Reshaping a nanobody against a barstar domain protein

The target is a barstar (barnase inhibitor) domain-containing protein from Micrococcales.

Target sequence: MTTDWIAMPGSPTLEEKSEPYLVRASESGHLRQFLSSAGASVVDVDLGDSTSLVDVVGVLREGLEFPSWCGSGWDAVHDAFPELRAAWPLPLAIVVAGLPKLMAAKPHLALNTVLGLSRLCEEFSIAGDQVLVFYVGDRWDD

Starting nanobody, numbered sequentially along the chain: QVQLVESGGGLVQPGRSLRLSCAASGYKSRSNTMAWYRQAPGKQRELVASILSSGNTDYADSVKGRFTISRDNGKNTVYLQMNSLKPEDTAVYYCNVQSRNYWGQGTQVTVSS

Predicted structure:
Amino acid sequence: MTTDWIAMPGSPTLEEKSEPYLVRASESGHLRQFLSSAGASVVDVDLGDSTSLVDVVGVLREGLEFPSWCGSGWDAVHDAFPELRAAWPLPLAIVVAGLPKLMAAKPHLALNTVLGLSRLCEEFSIAGDQVLVFYVGDRWDD
Amino acid sequence: QVQLVESGGGLVQPGRSLRLSCAASGYKSRSNTMAWYRQAPGKQRELVASILSSGNTDYADSVKGRFTISRDNGKNTVYLQMNSLKPEDTAVYYCNVQSRNYWGQGTQVTVSS
Repeated sequence: MTTDWIAMPGSPTLEEKSEPYLVRASESGHLRQFLSSAGASVVDVDLGDSTSLVDVVGVLREGLEFPSWCGSGWDAVHDAFPELRAAWPLPLAIVVAGLPKLMAAKPHLALNTVLGLSRLCEEFSIAGDQVLVFYVGDRWDD
Repeated sequence: QVQLVESGGGLVQPGRSLRLSCAASGYKSRSNTMAWYRQAPGKQRELVASILSSGNTDYADSVKGRFTISRDNGKNTVYLQMNSLKPEDTAVYYCNVQSRNYWGQGTQVTVSS
């Protein structure tokens, strides 16, 4: 396989933290330009008013075009995630909006979502493929 | 076969307006982010505006307040209304579907006195 991994920039577009990659909303345009220049597919997922696991999984199913057999739980997301190789050109960047609102309403669900996606992307990385997740929002208070 | 067809470019005087259109065919997507990029001679292609399937928009600083991106999901078409055009807006404008990294052929916009 040719080298097709995206090198992450040390720019103000990305916070100077390792995963999760947090991006201010004001830098969303710069992120998209970077990803496009790197040849990545970009898929947007908006958590919107999600307040339950079923909502979050539903948003992911629709945004990532999971197969019709994908159920409504996190185990279903785990089982469907490998199908991204067939559905999308890689490398793939998943740009997630709405995490700050979910964190405020349901912090345990928000944290589990971030950790779950991170683990799934790591499994891709181990197999030599690249799926990245970026969280876009206005409030990334530490 | 997926095709993106841009139209609406041309030669206009500074201060005038143009409306670009981009029609997508042969493509199905539930989560299309559509965008306009431009490339001036000798420069890198740059993002001008993007619009999510939800309708949320983003703009390059150089065009904020002058350009408006919009979409008609029923026709799978994205538009760029360009007002108060300046010579520095001269470029080939490209339509892009970011979710599948598909690009159109481009349409020339020239702003000249």

All structures and binding effects described here are computed rather than measured.

Problem: Is the interaction with the target likely to be reinforced by changing the binder's asparagine 101 to leucine, in CDR3?

Solution: No, it is likely undermined. Asn101 only grazes the target's Gly39, yet with leucine the binder cannot be placed reliably. So light a contact does not explain the loss. The starting design remains the parent sequence, on which the next trial builds.

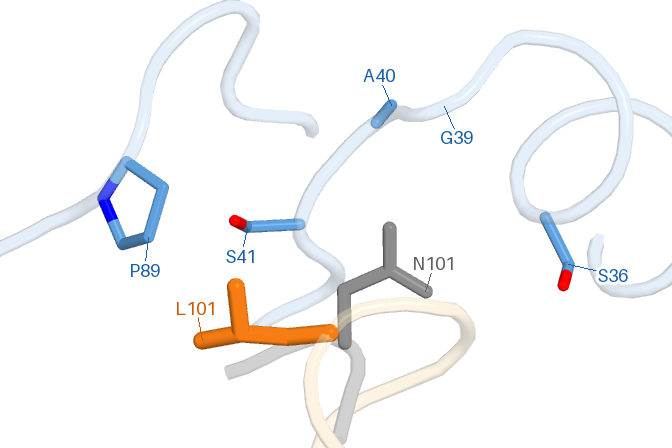
Asparagine 101 to leucine is overlaid on the parent's pose, with the old side chain gray, the new one orange, and target Ser36, Gly39, Ala40, Ser41 and Pro89 blue. Throughout, dashed lines are the polar contacts of just the one model drawn; the text follows the consensus of the predictions, so the two can differ.

Problem: Does changing threonine 33 to tyrosine in CDR1, together with glutamine 98 to tyrosine in CDR3, damage the interface?

Solution: Yes, binding likely suffers. In the parent sequence, Thr33 hydrogen bonds to the target's Asp44, while Gln98 bonds to target Arg32 and pairs backbones with target Val42. The variant has no dependable pose. The rings may crowd these polar contacts, but neither substitution can be blamed separately, and both are dropped.

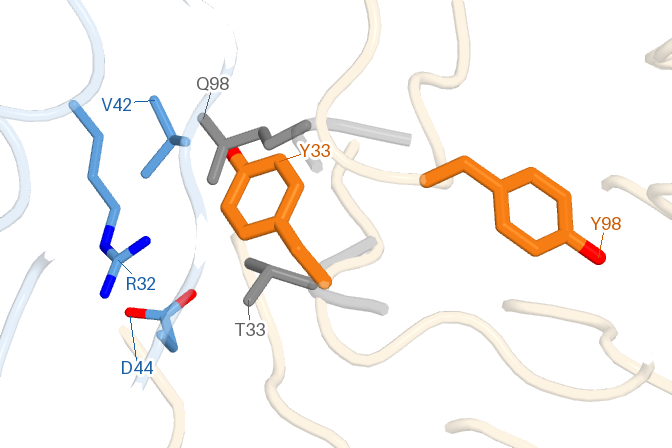
Threonine 33 to tyrosine and glutamine 98 to tyrosine are overlaid on the parent's pose near target Arg32, Val42 and Asp44.

Problem: Relative to the parent sequence, would aspartate 58 to isoleucine, in CDR2, be expected to raise or lower binding?

Solution: Raise it, most likely. Asp58 hydrogen bonds to the backbone of Gly29 in a target helix, whereas Ile58 rests against that helix's Ser28 and Arg32. A branched hydrocarbon may suit the nonpolar stretch of the arginine side chain, and it avoids the cost of stripping water from a carboxylate. Ile58 joins the parent sequence.

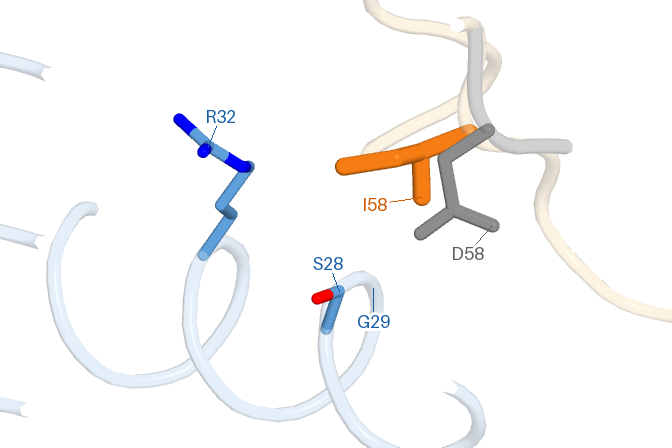
Aspartate 58 to isoleucine is shown beside target Ser28, Gly29 and Arg32.

Problem: Is serine 31 to aspartate, in CDR1, predicted to reduce how well the binder holds onto the target?

Solution: Yes, the predicted hold is greatly reduced. Ser31 brushes the target's Val43, Asp44, Gly63, Glu65 and Trp88, and with aspartate no convincing complex emerges. A new negative charge is plausibly repelled by the nearby acidic residues. Serine stays.

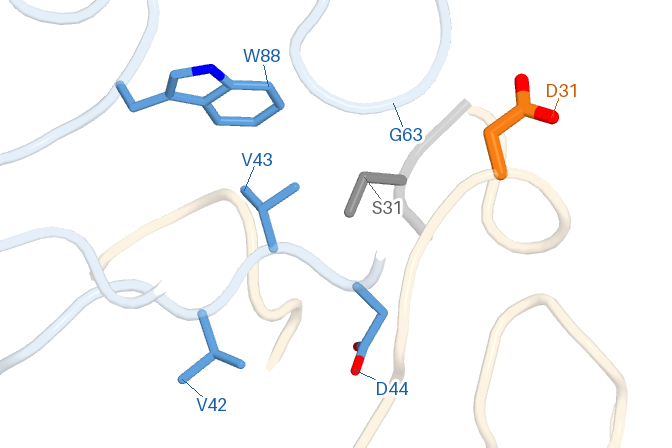
Serine 31 to aspartate is overlaid on the parent's pose among target Val42, Val43, Asp44, Gly63 and Trp88.

Problem: Is the interaction likely to be reinforced by serine 54 to lysine in CDR2, combined with glutamine 98 to leucine in CDR3?

Solution: No, it is likely undermined severely. Ser54 lies at the edge of the target's Asp46, so lysine might seem a natural partner, but the variant's placement is uncertain. Leucine cannot reproduce the Gln98 side-chain hydrogen bond to target Arg32, which may matter, although the two effects cannot be separated. Neither substitution is kept.

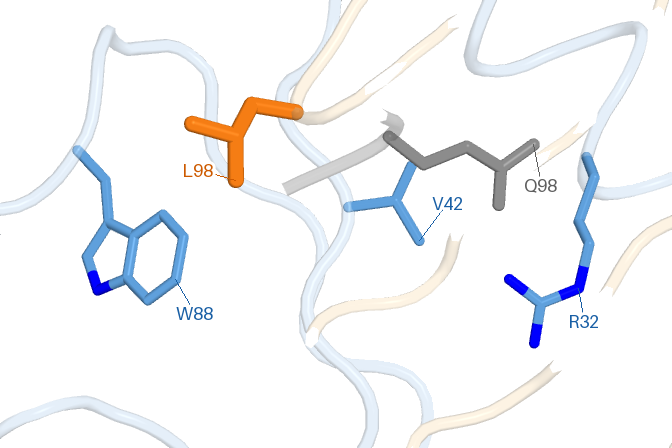
Glutamine 98 to leucine is shown with target Arg32, Val42 and Trp88.

Problem: Can you tell whether serine 54 to alanine, on its own, damages the interface?

Solution: Binding likely suffers. Removing the hydroxyl turns a faint contact with the target's Asp46 into no lasting contact at all, suggesting that even this small polar group contributes. The parent sequence is unchanged.

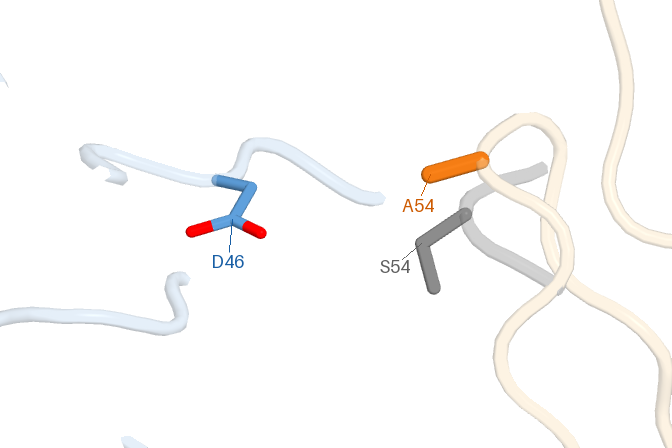
Serine 54 to alanine is shown near target Asp46.

Problem: Would serine 54 to tyrosine be expected to raise or lower binding?

Solution: Raise it, most likely. Where serine scarcely reaches the target's Asp46, tyrosine lies along Asp44, Val45 and Asp46 of that strand. The binder's Ser53 also gains a hydrogen bond to the target's Asp44 backbone, and its framework Leu47 meets target Arg32. A flat ring with a polar tip may cover this acidic strand well and settle its neighbours. Tyr54 is carried forward.

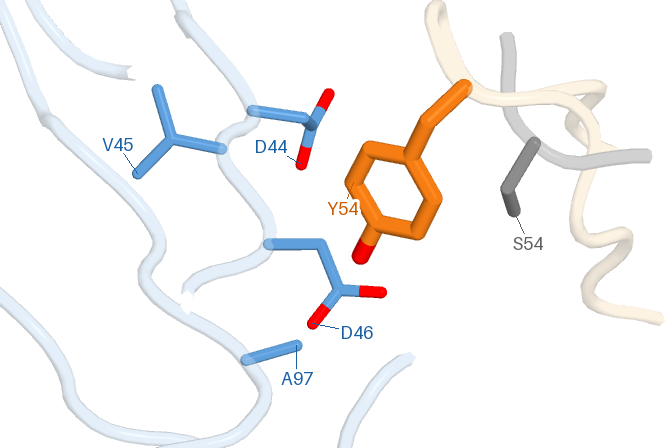
Serine 54 to tyrosine is shown with target Asp44, Val45, Asp46 and Ala97.

Problem: Is tyrosine 54 to isoleucine expected to reduce the binder's hold?

Solution: Yes, the modelled hold is much weaker. Tyrosine spans the target's Asp44 to Asp46, while isoleucine yields no trustworthy pose. A shorter, branched, wholly nonpolar side chain probably matches this surface poorly. Tyrosine stays.

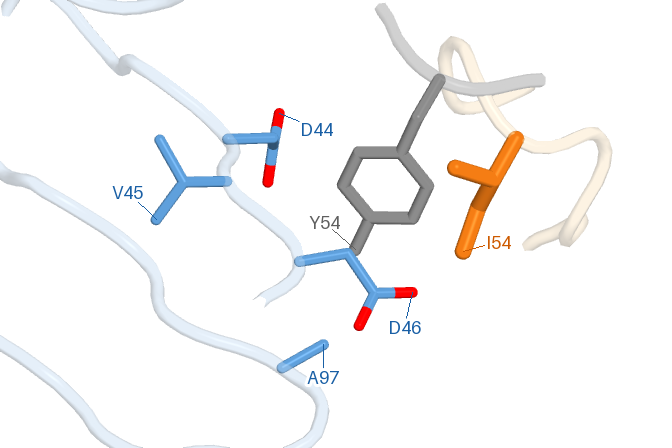
Tyrosine 54 to isoleucine is shown against target Asp44, Val45, Asp46 and Ala97.

Problem: Is the interaction likely to be reinforced by threonine 33 to leucine, in CDR1?

Solution: No, it is likely undermined badly. Leucine lacks the hydroxyl that bonds to the target's Asp44, and the binder no longer docks convincingly. Because this substitution comes alone, it points more directly than the earlier tyrosine pair to a preference for a small polar residue here. Thr33 is retained.

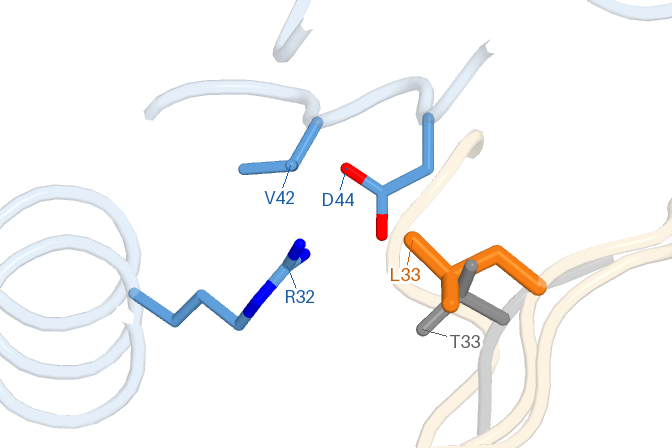
Threonine 33 to leucine is shown with target Arg32, Val42 and Asp44.

Problem: With Ile58 and Tyr54 now in the binder, does asparagine 101 to leucine damage the interface?

Solution: Yes, binding likely suffers heavily. Asn101 now skims the target's Gly39, Ala40 and Ser41, and leucine again leaves the pose unresolved. An amide may suit the backbone there better than a hydrocarbon, though these slight contacts hardly account for so large a loss. Asn101 stays.

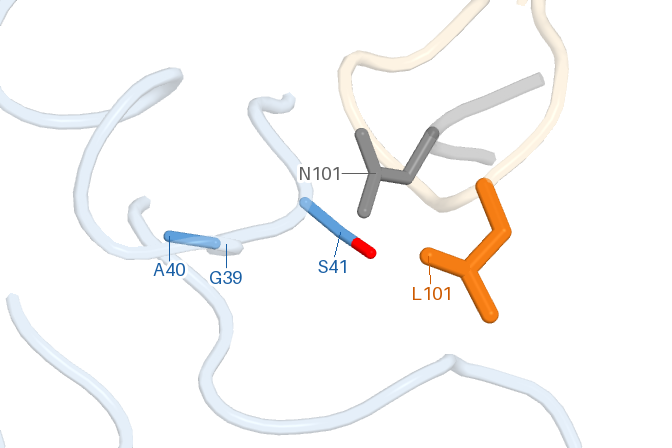
Asparagine 101 to leucine is overlaid on the parent's pose beside target Gly39, Ala40 and Ser41.

Problem: Relative to the parent sequence, would tyrosine 54 to leucine be expected to raise or lower binding?

Solution: Lower it, most likely, and by a lot. With the ring that covers the target's Asp44 to Asp46 gone, no reliable arrangement is found. Leucine branches differently from isoleucine but fares similarly, suggesting that hydrophobic bulk alone is insufficient. Tyr54 remains, though these trials do not separate the value of its ring from that of its hydroxyl.

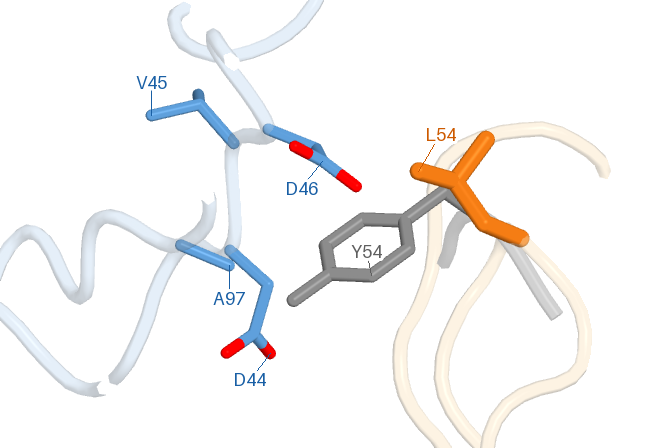
Tyrosine 54 to leucine is shown with target Asp44, Val45, Asp46 and Ala97.

Problem: Is leucine 52 to glutamine, in CDR2, expected to reduce how well the binder holds on?

Solution: Yes, the predicted hold falls sharply. Glutamine keeps leucine's contact with the target's Asp44 and even adds a hydrogen bond to it. However, binder Ser53 loses its bond to that residue's backbone, and binder Tyr54 comes away from target Asp44 and Val45. The new bond apparently costs the loop more than it returns, so Leu52 stays.

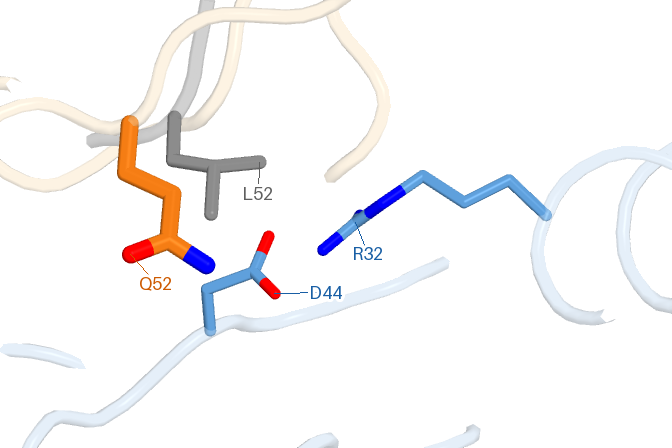
Leucine 52 to glutamine is shown near target Arg32 and Asp44.

Problem: Is the interaction likely to be reinforced by asparagine 56 to serine in CDR2, together with serine 99 to tyrosine in CDR3?

Solution: Yes, it is likely reinforced. Position 56 makes no persistent target contact before or after. Ser99 leans on the target's Trp88, whereas Tyr99 nestles against its Val43, Leu64, Glu65 and Pro89 and hydrogen bonds to Glu65. The Tyr99 backbone also bonds to target Ser41 and to the backbone of target Val42, while binder Arg100 shifts from Trp88 to Pro89.

The ring seems well suited to this partly nonpolar patch with an acidic rim, but neither substitution is tested alone, so the gain belongs to the pair. Both enter the parent sequence.

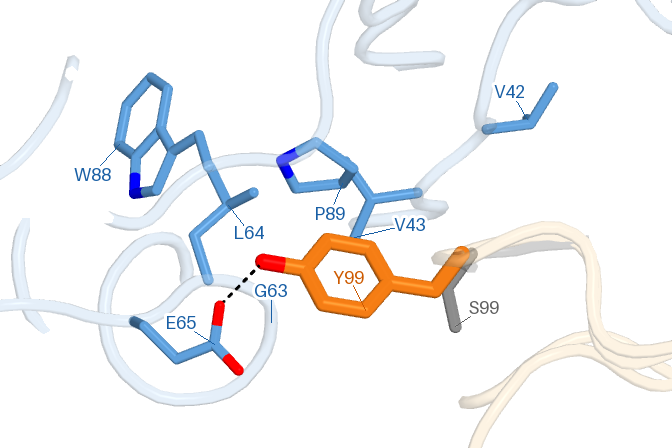
Serine 99 to tyrosine is shown among target Val42, Val43, Gly63, Leu64, Glu65, Trp88 and Pro89.

Problem: Do leucine 52 to asparagine and isoleucine 58 to serine, both in CDR2, damage the interface?

Solution: Yes, binding likely suffers greatly. Asn52 sits against the target's Asp44, which Leu52 by now only grazes, but Ser58 merely skims target Gly29 and Arg32, giving up isoleucine's firm contact with the arginine. Binder Ser53 and Tyr54 lose their hold on Asp44, and binder Leu47 leaves Gly29.

New contacts from binder Asp61 to target His30, and from binder Tyr99 to target Leu92 and the Leu64 backbone, do not compensate. The polar pair may unseat CDR2, with each one's share unknown. Both are discarded.

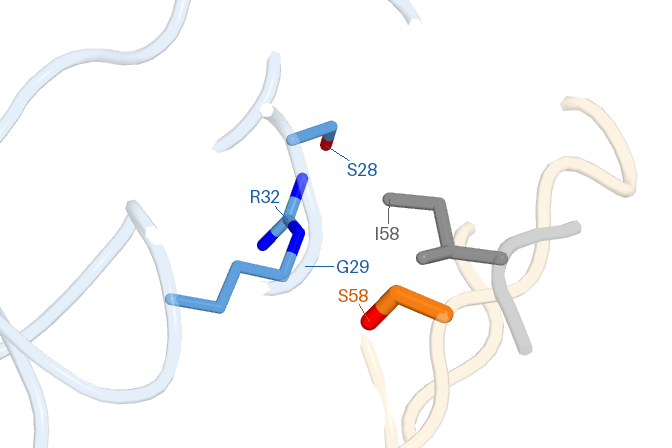
Isoleucine 58 to serine is shown beside target Ser28, Gly29 and Arg32.

Problem: Would isoleucine 58 to tyrosine be expected to raise or lower binding?

Solution: Lower it, most likely, and substantially. Tyrosine rests on the target's Gly29 instead of Arg32, and renewed contact between binder Leu52 and target Asp44 does not offset the change. A compact nonpolar fit against the arginine appears to matter more than size. Ile58 stays.

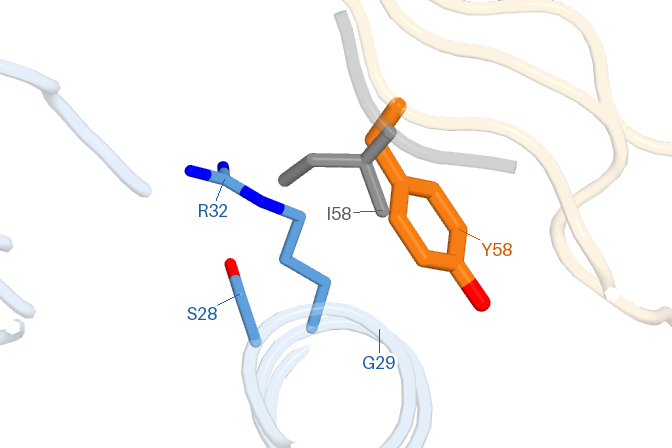
Isoleucine 58 to tyrosine is shown with target Ser28, Gly29 and Arg32.

The best design overall carries serine 54 to tyrosine, asparagine 56 to serine, aspartate 58 to isoleucine and serine 99 to tyrosine. It is predicted to bind far better than the starting nanobody, with a confidently modelled interface.

Final sequence: QVQLVESGGGLVQPGRSLRLSCAASGYKSRSNTMAWYRQAPGKQRELVASILSYGSTIYADSVKGRFTISRDNGKNTVYLQMNSLKPEDTAVYYCNVQYRNYWGQGTQVTVSS

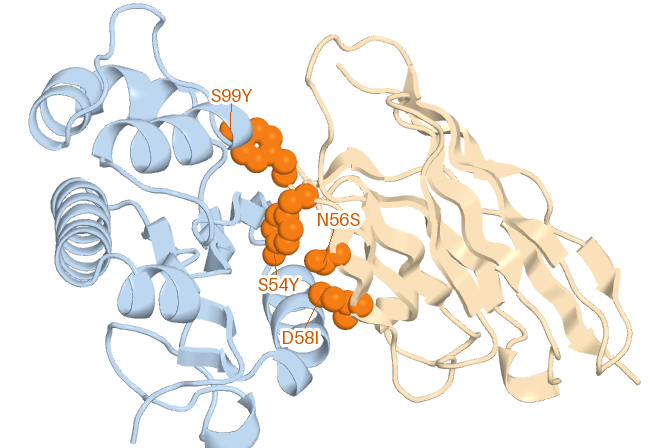
The final complex shows the target in pale blue and the binder in pale orange, with side chains that differ from the start as orange spheres.

What does this target want from a binder? Along its Asp44 to Asp46 strand, the predictions favor tyrosine at binder position 54, small hydrogen-bonding residues at 33 and 53, and leucine at 52. At the target helix bearing Arg32, they favor compact, nonpolar Ile58, alongside framework Tyr37 and Leu47. In CDR3, Gln98 and Tyr99 pair backbones with target Val42, and the Tyr99 ring, tested only with Ser56, covers the patch around target Leu64 and Pro89. Binder Arg100 forms a salt bridge to target Glu65, and binder Asn101 bonds to the backbone of target Ala40.

The predictions disfavor a negative charge at binder position 31, leucine at 33 or 101, aliphatic side chains at 54, glutamine at 52 and tyrosine at 58. They also caution against gaining a hydrogen bond at the expense of the neighbouring residues' fit.